Client: The site I want to cover poses a mixed chemical problem: greasy side chains sit beside acidic strands and a helix that carries basic residues. A binder has to bury the first without setting like charges against the others. The target is an SRPBCC domain-containing protein from Saccharopolyspora, and the binder is a 63-residue minibinder.
Target sequence: MTVLDVVTDAEELTVTVTAEFAAPVQRVWQVWADRRELARWWGPPDGSTTFEQHDFRPGGQARYRTTRPDGSESRGWWQISAIDEPHRLEFEDGVTVENGVRATCFGVTHVRITLEPAEGRTRMVLLSSFSSVDQLDQMVSAGVAEGLRRKVERIEAVLPA
Starting binder sequence: SDEERAAVVRAYREAKRRHPSDPVFEFLGDDSTEDEIIAALFALFENDDLERLAEFLREEARR

Predicted structure:
């Protein structure tokens, strides 16, 4: 079982996914740091995701696009705030709607991932922080915790390179 | 399914009508297509479970 725990914390306004992978820390780091690897799991499983920009450094930006089987398209962005390779990545993740206007008043989440070795495996903690109780309640009610769990589980399929 | 997608879209439009200034609904225009609505909801909530999304949207409409 890859995902060990998913915890919603209403006081800290967070949803935290803890996972463990049968791979060394550097390999797990690569699935975040390499845009082609990242694209294989970041988007929905039935969509095609491309990172058009992935400036993987503190202050760098990412831009991604997903096309689903019905032809619909969505776009998102990262604003990277911290990198401590191979252990920690922090970024803000937001959504761009179809008319090119960023949805900066909603959907912006701060994400911190940490990676540590664990007896020949890697433990990953993915912490998502929300800006208000209302945002957290809406995201959890809409199923974000389960969605994040499934997203992290897809990393396992990427690791055998 | 087409039926599940239609249910999500109906629930979204009702919730937006009832709460037009809610940030969840403010970012899409009133003339957004069904496909645009579905794509935005998946992108925002990390969830492709249409029944869960429709249930959420119906609850939001009631607030």
């Amino acid at each position: 079982m890859t995902v060990l725990d998913v915890v919603t914390d209403a006081e800290e306004l967070t949803v935290t996914v803890t996972a463990e992978f049968a791979a060394p820390v550097q390999r797990v780091w690569q699935v975040w740091a390499d845009r082609r690897e990242l694209a294989r799991w970041w988007g929905p499983p039935d969509g095609s995701t491309t990172f058009e920009q992935h400036d993987f450094r503190p202050g760098g930006q990412a831009r991604y696009r997903t096309t689903r089987p019905d032809g619909s398209e969505s776009r998102g962005w990262w604003q990277i705030s911290a990198i401590d390779e191979p252990h920690r990545l922090e970024f803000e993740d937001g959504v761009t709607v179809e008319n090119g206007v960023r949805a900066t008043c909603f959907g912006v989440t701060h994400v911190r991932i940490t990676l540590e070795p664990a007896e020949g495996r890697t433990r990953m903690v993915l912490l998502s922080s929300f800006s208000s109780v209302d945002q957290l309640d809406q995201m959890v009610s809409a199923g974000v915790a389960e969605g994040l769990r499934r997203k992290v589980e897809r990393i396992e399929a990427v690791l055998p390179a | 399914s087409d039926e599940e997608r239609a249910a999500v879209v109906r629930a979204y439009r009702e919730a937006k009508r009832r709460h037009p200034s809610d940030p969840v609904f403010e970012f899409l225009g009133d003339d957004s297509t069904e496909d645009e609505i579905i794509a935005a909801l998946f992108a925002l909530f990390e969830n492709d479970d249409l029944e869960r999304l429709a249930e959420f949207l119906r609850e939001e409409a009631r607030r």
What does the starting interface look like?

Consultant: Everything here, structures and outcomes alike, is computed; nothing has been measured. In the starting model, the binder's Phe45 and Phe56 pack against the target's Met139, Ser141 and Ala142 region, with Val24 on Phe106 and Phe27 on Val97 and Ala103. Around them, binder Arg5 pairs with target Asp70, and binder Arg52 with target Glu146. Binder Asp35 and Glu36 lie near target Asp70 and Glu98, which are also acidic. This design is the first reference.

Client: Start with Phe56→Leu, in the binder's third helix. Does a smaller greasy side chain serve there?

Consultant: This variant is far less likely to bind, by the model, so the reference stays. Phe56 packs on target Gln138, Ser141 and Ala142; with Leu56 the model finds no binding arrangement it trusts. Leucine is still hydrophobic, so the loss probably reflects the missing aromatic ring.

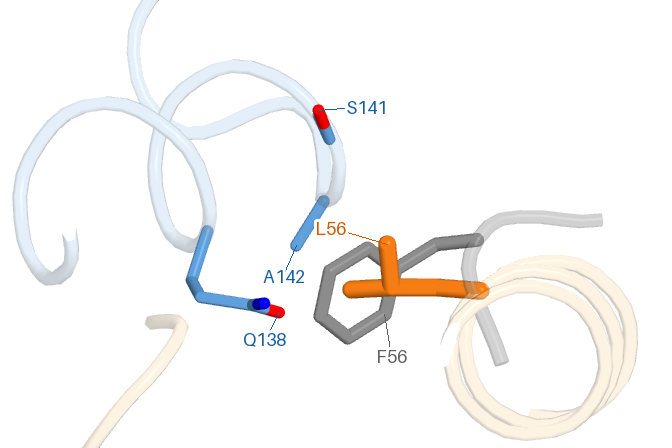
Phe56→Leu, with the old side chain in gray, the new one in orange and target residues Gln138, Ser141 and Ala142 in blue. Only one of the repeated predictions is pictured each time, with dashes for its possible hydrogen bonds; the text counts only contacts that most of the models share.

Client: Next, a pair: Arg5→Tyr in helix 1 and Leu44→Glu in helix 2.

Consultant: By the model, the pair is far less likely to bind, and the reference is unchanged. Arg5 had a salt bridge with target Asp70, and Leu44 packed on target Val95. No reliable placement remains for either new residue. Losing a positive charge and putting a negative one on a greasy contact are both plausible causes, but the pair can't separate them.

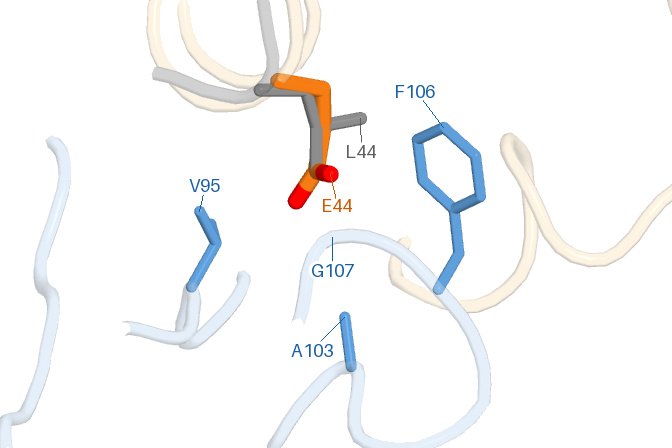
Leu44→Glu, laid onto the earlier design's pose, near target Val95, Ala103, Phe106 and Gly107.

Client: What about reversing a charge with Glu46→Arg, in the loop after helix 2?

Consultant: It is about as likely to bind as before, by the model, and isn't carried forward. Glu46 pairs with target Lys151 and packs on it and Val144, but lies close to acidic Asp93. Arg46 gives up the lysine and pairs with Asp93 instead. One salt bridge seems to be traded for another.

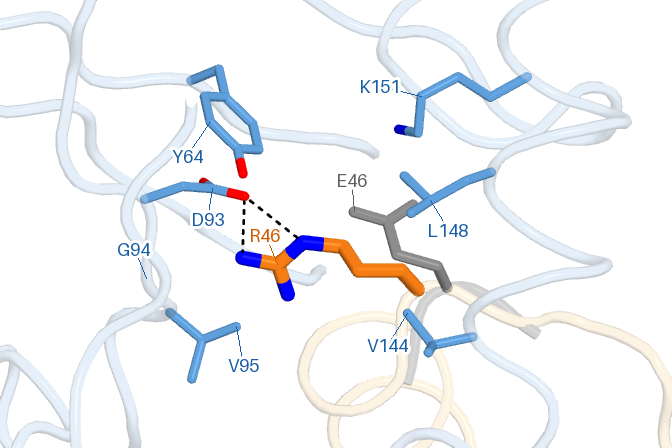
Glu46→Arg, among target residues including Asp93, Val144, Leu148 and Lys151.

Client: Then Phe42→Ala in helix 2, which removes a whole ring.

Consultant: The model makes this variant more likely to bind, and Ala42 enters the reference. Phe42 packed on target Arg68, which Ala42 only grazes; Glu46 also loses its packing on Lys151. Since contacts are lost, they don't explain the gain. At most, they suggest that a large ring beside this arginine was worth little.

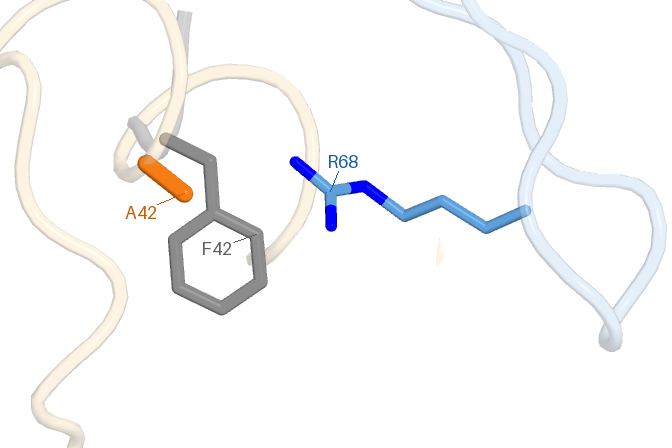
Phe42→Ala, facing target Arg68.

Client: Arg52→Gln, in helix 3, keeps a polar side chain but drops the charge. How does it do?

Consultant: Less likely to bind, by the model, so Arg52 stays. Its side chain hydrogen-bonds to the backbone of target Val140 and Ser141, and it pairs with Glu146. Gln52 makes only glancing contact with Ser141, Ala142 and Gly143. Neighbors change too: Phe45 loses Phe106, and Asn47 loses Gly143 and Arg150. The contacts don't show which of these losses matters.

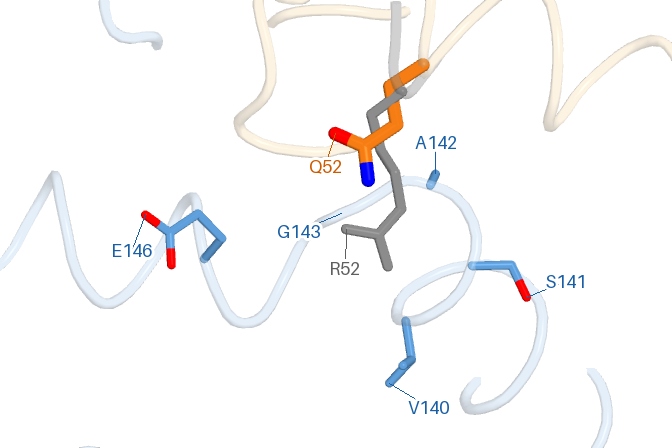
Arg52→Gln, beside target Val140, Ser141, Ala142, Gly143 and Glu146.

Client: Now Asn47→Tyr in the loop before helix 3, together with Arg63→Gly at the chain's end.

Consultant: That variant is far less likely to bind, by the model; the reference holds. Asn47 hydrogen-bonds to the backbone of target Ala142 and to Arg150, and packs on Gly143, while Arg63 barely meets Gln138. The combination leaves no dependable pose. Tyrosine may be too bulky for asparagine's place, though the second edit leaves some doubt.

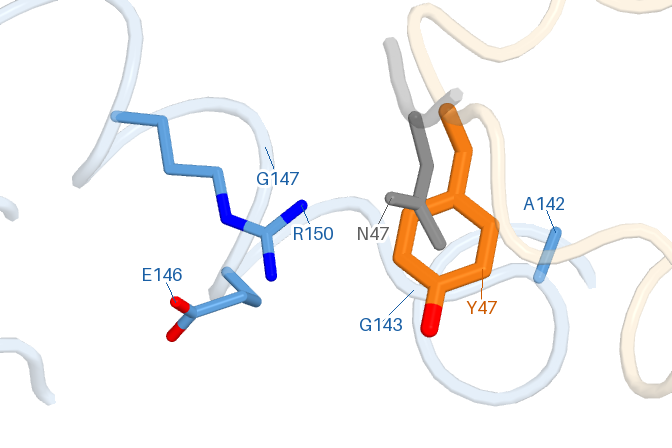
Asn47→Tyr, near target Ala142, Gly143, Glu146, Gly147 and Arg150.

Client: Asp35→Asn and Glu36→Tyr change two neighboring acids at the start of helix 2. Does that help?

Consultant: The pair is more likely to bind, by the model, and both edits join the reference. Asp35 and Glu36 sat near target Asp70 and Glu98, like charge against like. Asn35 still packs on Asp70, while Tyr36 packs on Glu98 and its side chain hydrogen-bonds to that residue's backbone. Relief of repulsion is a likely reason, but the two edits aren't separated.

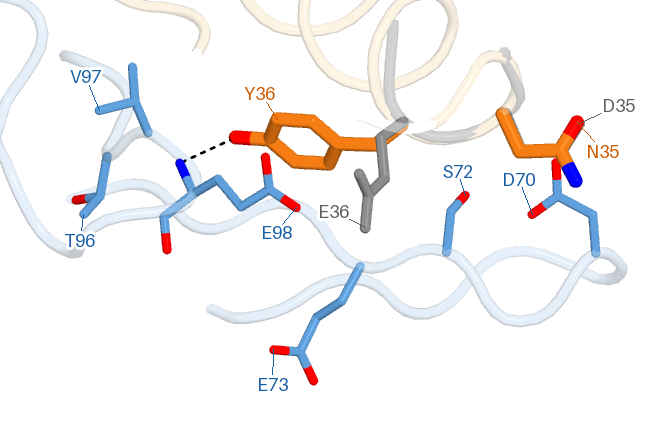
Asp35→Asn and Glu36→Tyr, with target Asp70, Ser72, Glu73, Thr96, Val97 and Glu98.

Client: Asp22→Ser, in the loop after helix 1?

Consultant: No real change: the variant is about as likely to bind, by the model, and Asp22 is kept. In the current reference Asp22 only brushes target Gln138, and Ser22 has no lasting contact. Phe45 also stops packing on Gln138. So weak a contact probably had little to give.

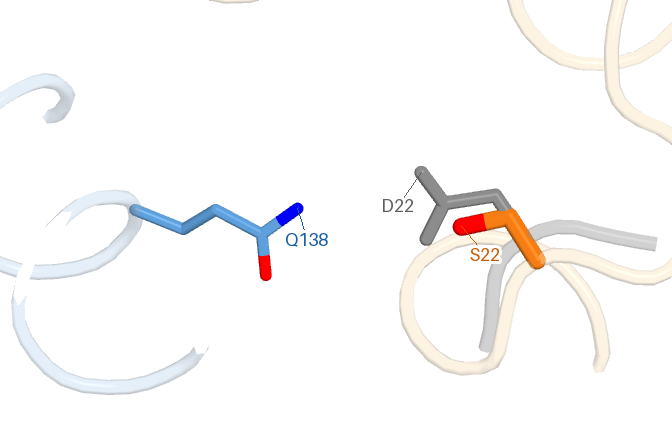
Asp22→Ser, near target Gln138.

Client: Tyr36→Glu restores the original acid, and Leu53→Lys puts a charge in helix 3. What follows?

Consultant: By the model, binding becomes far less likely, and neither edit is kept. Tyr36 loses its place on Glu98, and Leu53 had barely met target Ala142; the variant has no pose to rely on. Glutamate brings back a like charge near Glu98, but the lysine could be equally to blame.

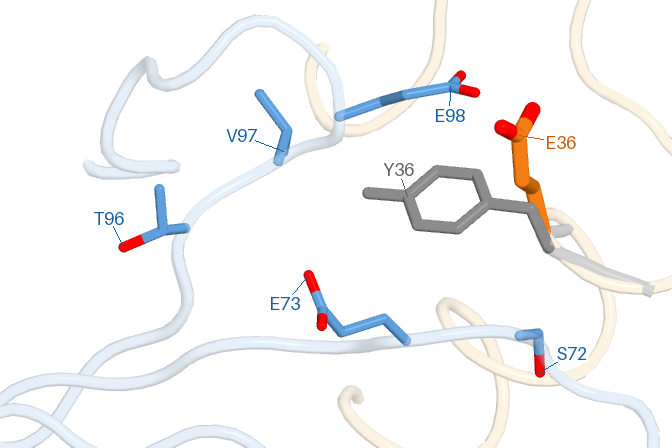
Tyr36→Glu, laid onto the earlier design's pose, near target Ser72, Glu73, Thr96, Val97 and Glu98.

Client: Arg5→Phe comes with Glu26→Gly, in the loop before helix 2.

Consultant: Far less likely to bind, by the model, so the reference stands. Arg5 pairs with target Asp70, and Glu26 lightly touches Cys105. The edited binder can't be placed with confidence. Phenylalanine can't supply a positive charge for Asp70, which may be part of the cost; the glycine's share is unknown.

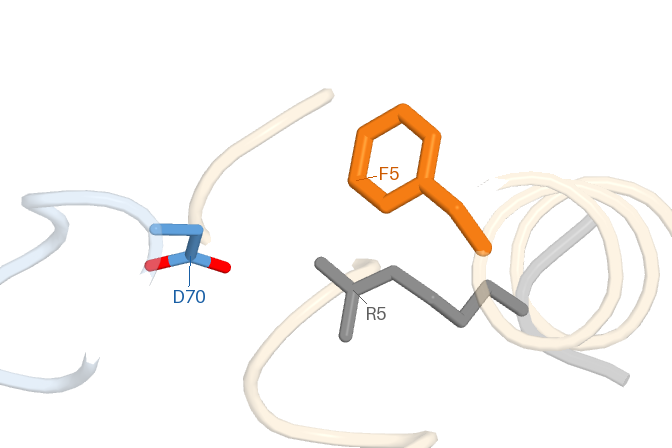
Arg5→Phe, laid onto the earlier design's pose, near target Asp70.

Client: Val24→Thr and Phe27→Thr make two greasy loop positions more polar.

Consultant: This variant is far less likely to bind, by the model, and is set aside. Val24 gives up Phe106, and Thr24 packs on and hydrogen-bonds to Gln138. Phe27 packed on Val97 and Ala103, which Thr27 hardly meets. Tyr36 gains contacts with Thr96 and Val97, yet Phe45 loses Phe106. Less hydrophobic burial is the likely cost, shared between the edits in unknown measure.

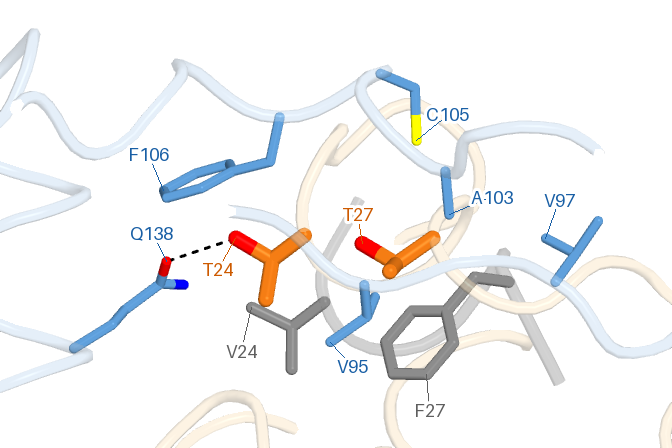
Val24→Thr and Phe27→Thr, around target Val95, Val97, Ala103, Cys105, Phe106 and Gln138.

Client: Asp22→Ser again, now with Glu60→Asp near the end of helix 3?

Consultant: It is less likely to bind, by the model, and the reference keeps both acids. Ser22 again has no steady contact. Glu60 packs on and hydrogen-bonds to target Gln138, while Asp60 merely grazes it. Since Asp22→Ser alone made little difference, the shorter acid at 60 probably accounts for most of the loss.

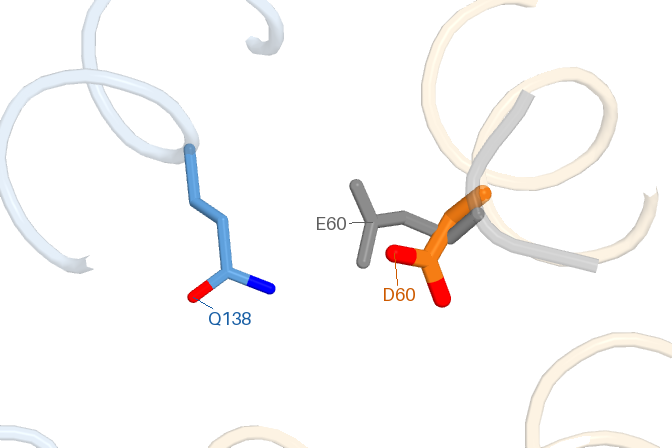
Glu60→Asp, facing target Gln138.

Client: Ala43→Leu and Phe45→Leu both fall in helix 2. One side chain grows and the other loses its ring.

Consultant: The model rates this pair far less likely to bind, so neither is adopted. Ala43 barely touches target Ser74 and Val95, whereas Phe45 packs on Phe106, Gln138, Met139 and Ala142. No trustworthy pose survives. Loss of the ring at 45 is a reasonable suspect, but crowding at 43 can't be excluded.

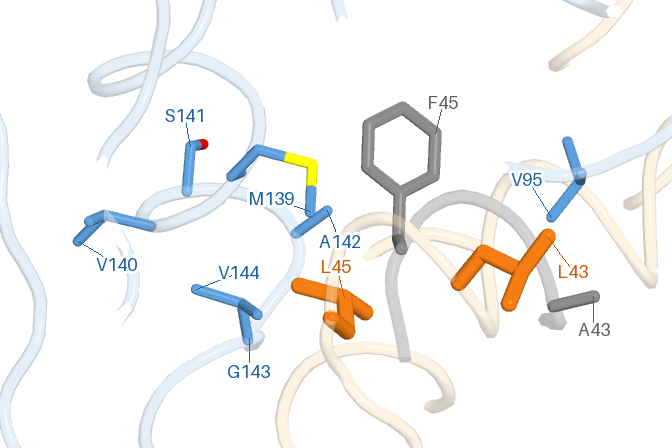
Ala43→Leu and Phe45→Leu, laid onto the earlier design's pose, near target Val95 and the stretch from Met139 to Val144.

Client: Ser32→Tyr, in the loop before helix 2, with Glu60→Ala?

Consultant: Binding is far less likely, by the model, and the reference doesn't move. Ser32 swaps its hydrogen bond to target Glu98 for packing by Tyr32, while Tyr36 loses its own contacts with Glu98. Ala60 no longer reaches Gln138. Alanine has no polar group to replace glutamate's, but how the damage divides is unclear.

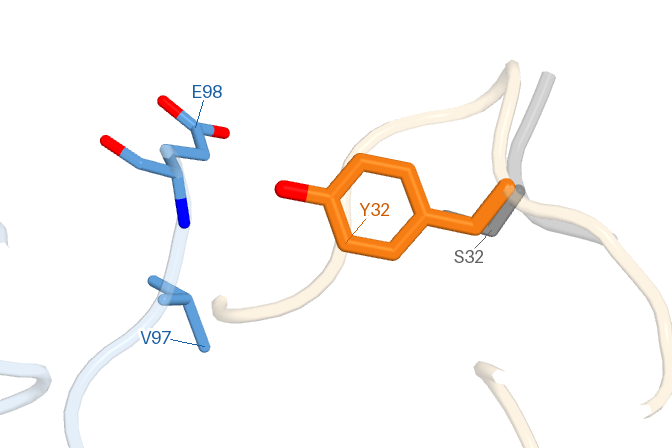
Ser32→Tyr, near target Val97 and Glu98.

Client: Tyr36→Asp and Phe56→Tyr: an acid in helix 2 and an added hydroxyl in helix 3.

Consultant: Far less likely to bind, by the model; both original residues remain. The whole binder shifts, and neither Asp36 nor Tyr56 keeps a steady contact with the target. Glu60 also loses its hydrogen bond to Gln138. With so much moving at once, the contacts can't say which edit did the harm.

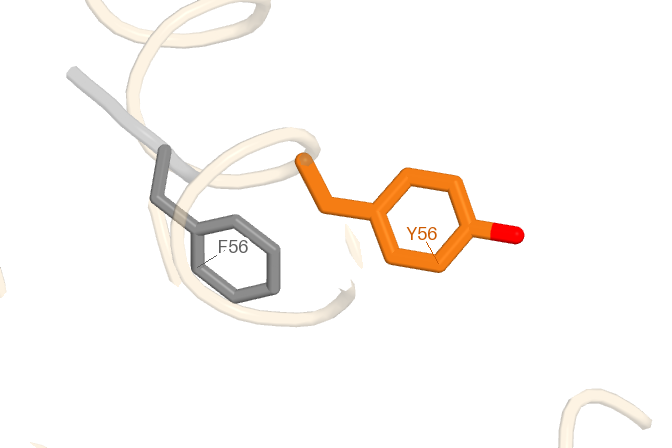
Phe56→Tyr, with the old binder laid onto the new pose and no target residue close enough to draw.

Client: Phe45→Tyr and Phe56→Ala alter both large rings.

Consultant: By the model, this variant too is far less likely to bind, and the reference is retained. Phe45 and Phe56 together cover Phe106, Gln138, Met139, Ser141 and Ala142, and no convincing pose remains. Alanine leaves much less to bury, a probable cost, but the added hydroxyl at 45 isn't tested separately.

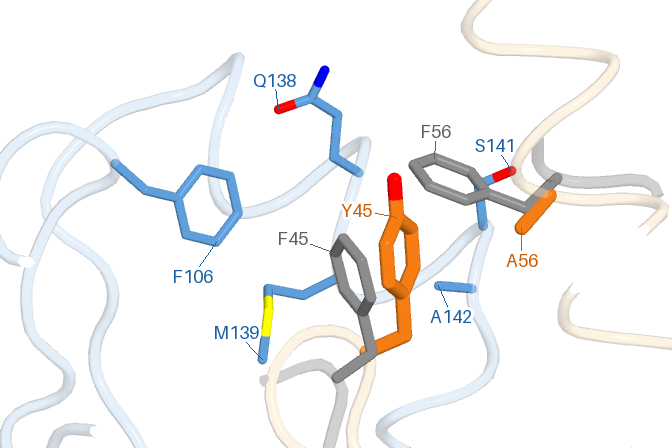
Phe45→Tyr and Phe56→Ala, laid onto the earlier design's pose, near target Phe106, Gln138, Met139, Ser141 and Ala142.

Client: Leu44→Ile only changes the branching of a greasy side chain. Does it matter?

Consultant: Hardly: the variant is about as likely to bind, by the model, and Leu44 stays. Either residue packs on target Val95 and Phe106. Glu26 gains Cys105, while Phe45 loses Gln138. Similar size and greasiness probably make the two interchangeable here.

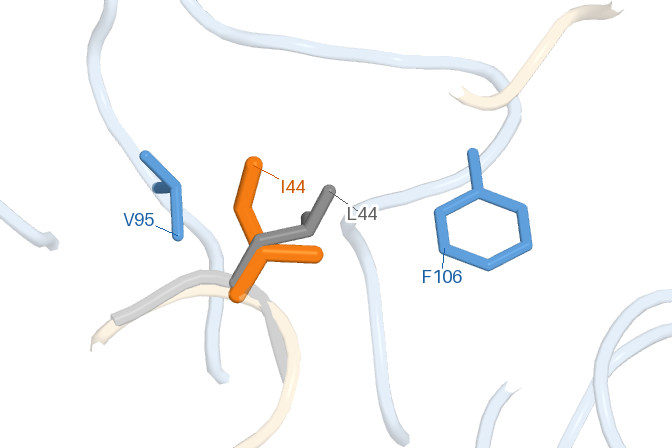
Leu44→Ile, against target Val95 and Phe106.

Client: Ala39→Gly in helix 2, with Arg52→Ser in helix 3?

Consultant: More likely to bind, by the model, and both edits enter the reference. Ser52 has no steady contact, so Arg52's salt bridge with Glu146 and its hydrogen bonds are gone; Gly39 still only skims its neighbors. Elsewhere, Arg5 adds packing and a side-chain hydrogen bond to the backbone of Asp70, and Val24 gains Gln138, while Asn35, Tyr36 and Phe45 each lose a contact. The gains around Arg5 may help, but the pair doesn't show which edit matters.

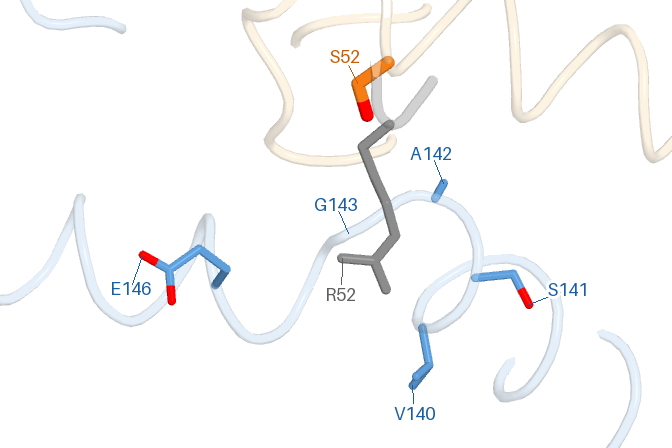
Arg52→Ser, near target Val140, Ser141, Ala142, Gly143 and Glu146.

Client: And Leu50→Asn with Phe56→Ile, both in helix 3?

Consultant: This variant is far less likely to bind, by the model, and the reference is kept. Leu50 barely touches target Asp70, while Phe56 packs on Gln138, Ser141 and Ala142; the model can't settle on a pose. Isoleucine is greasy but has no ring, a plausible cost, with Leu50→Asn a possible contributor.

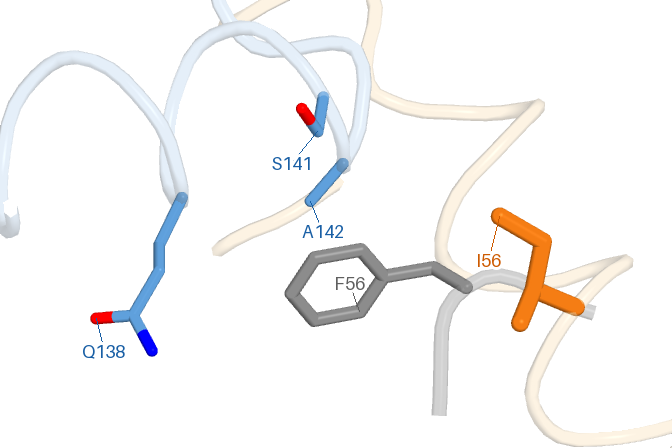
Phe56→Ile, laid onto the earlier design's pose, near target Gln138, Ser141 and Ala142.

Client: Which design stands at the end?

Consultant: The reference carrying Asp35→Asn, Glu36→Tyr, Ala39→Gly, Phe42→Ala and Arg52→Ser. It is far more likely to bind than the starting design, by the model.
Final binder sequence: SDEERAAVVRAYREAKRRHPSDPVFEFLGDDSTENYIIGALAALFENDDLESLAEFLREEARR

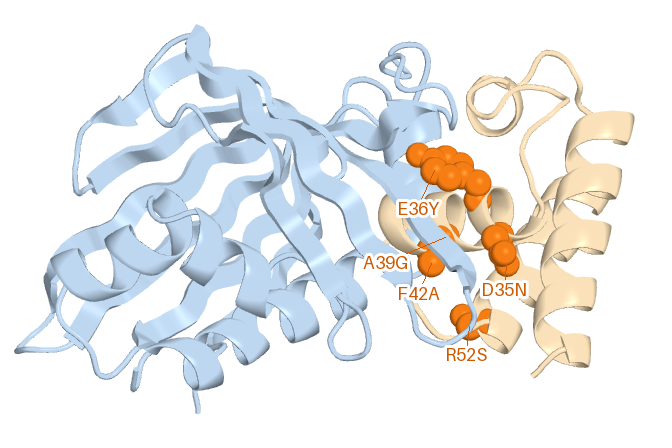
The whole final complex, with the target in pale blue, the binder in pale orange and the side chains that differ from the start as orange spheres.

Client: So what does this target want from a binder?

Consultant: The predictions favor an aromatic, greasy core. Phe56 is the clearest case: Leu alone fails badly, and Tyr, Ala and Ile fail in combinations. Phe45 looks similar, though its edits always had company. Hydrophobic residues are favored at 24 and 27, tested only together, and at 44, where Leu and Ile serve equally.

Around that core, charge and fit count. The predictions favor Arg5 facing target Asp70, and Glu60 reaching Gln138, with Asp apparently too short. Asn47 also looks worth keeping, though it was tested only in a pair. Near Glu98, Tyr36 beside Asn35 is preferred to the original two acids; returning an acid at 36 fares badly, but only in combinations.

Some places are forgiving. Position 22 accepts Asp or Ser, and 46 accepts either charge, each with an oppositely charged partner. Ala42 is preferred to a large ring beside Arg68. At 52, Gln alone is unfavorable, yet Ser with Gly39 is favorable, so losing Arg52's contacts need not be harmful.

What to avoid, then, is trimming or altering Phe56, making the greasy loop more polar, and crowding acids against Asp70 and Glu98. A contact count alone is a poor guide: two of the favored steps gave up contacts at the edited position.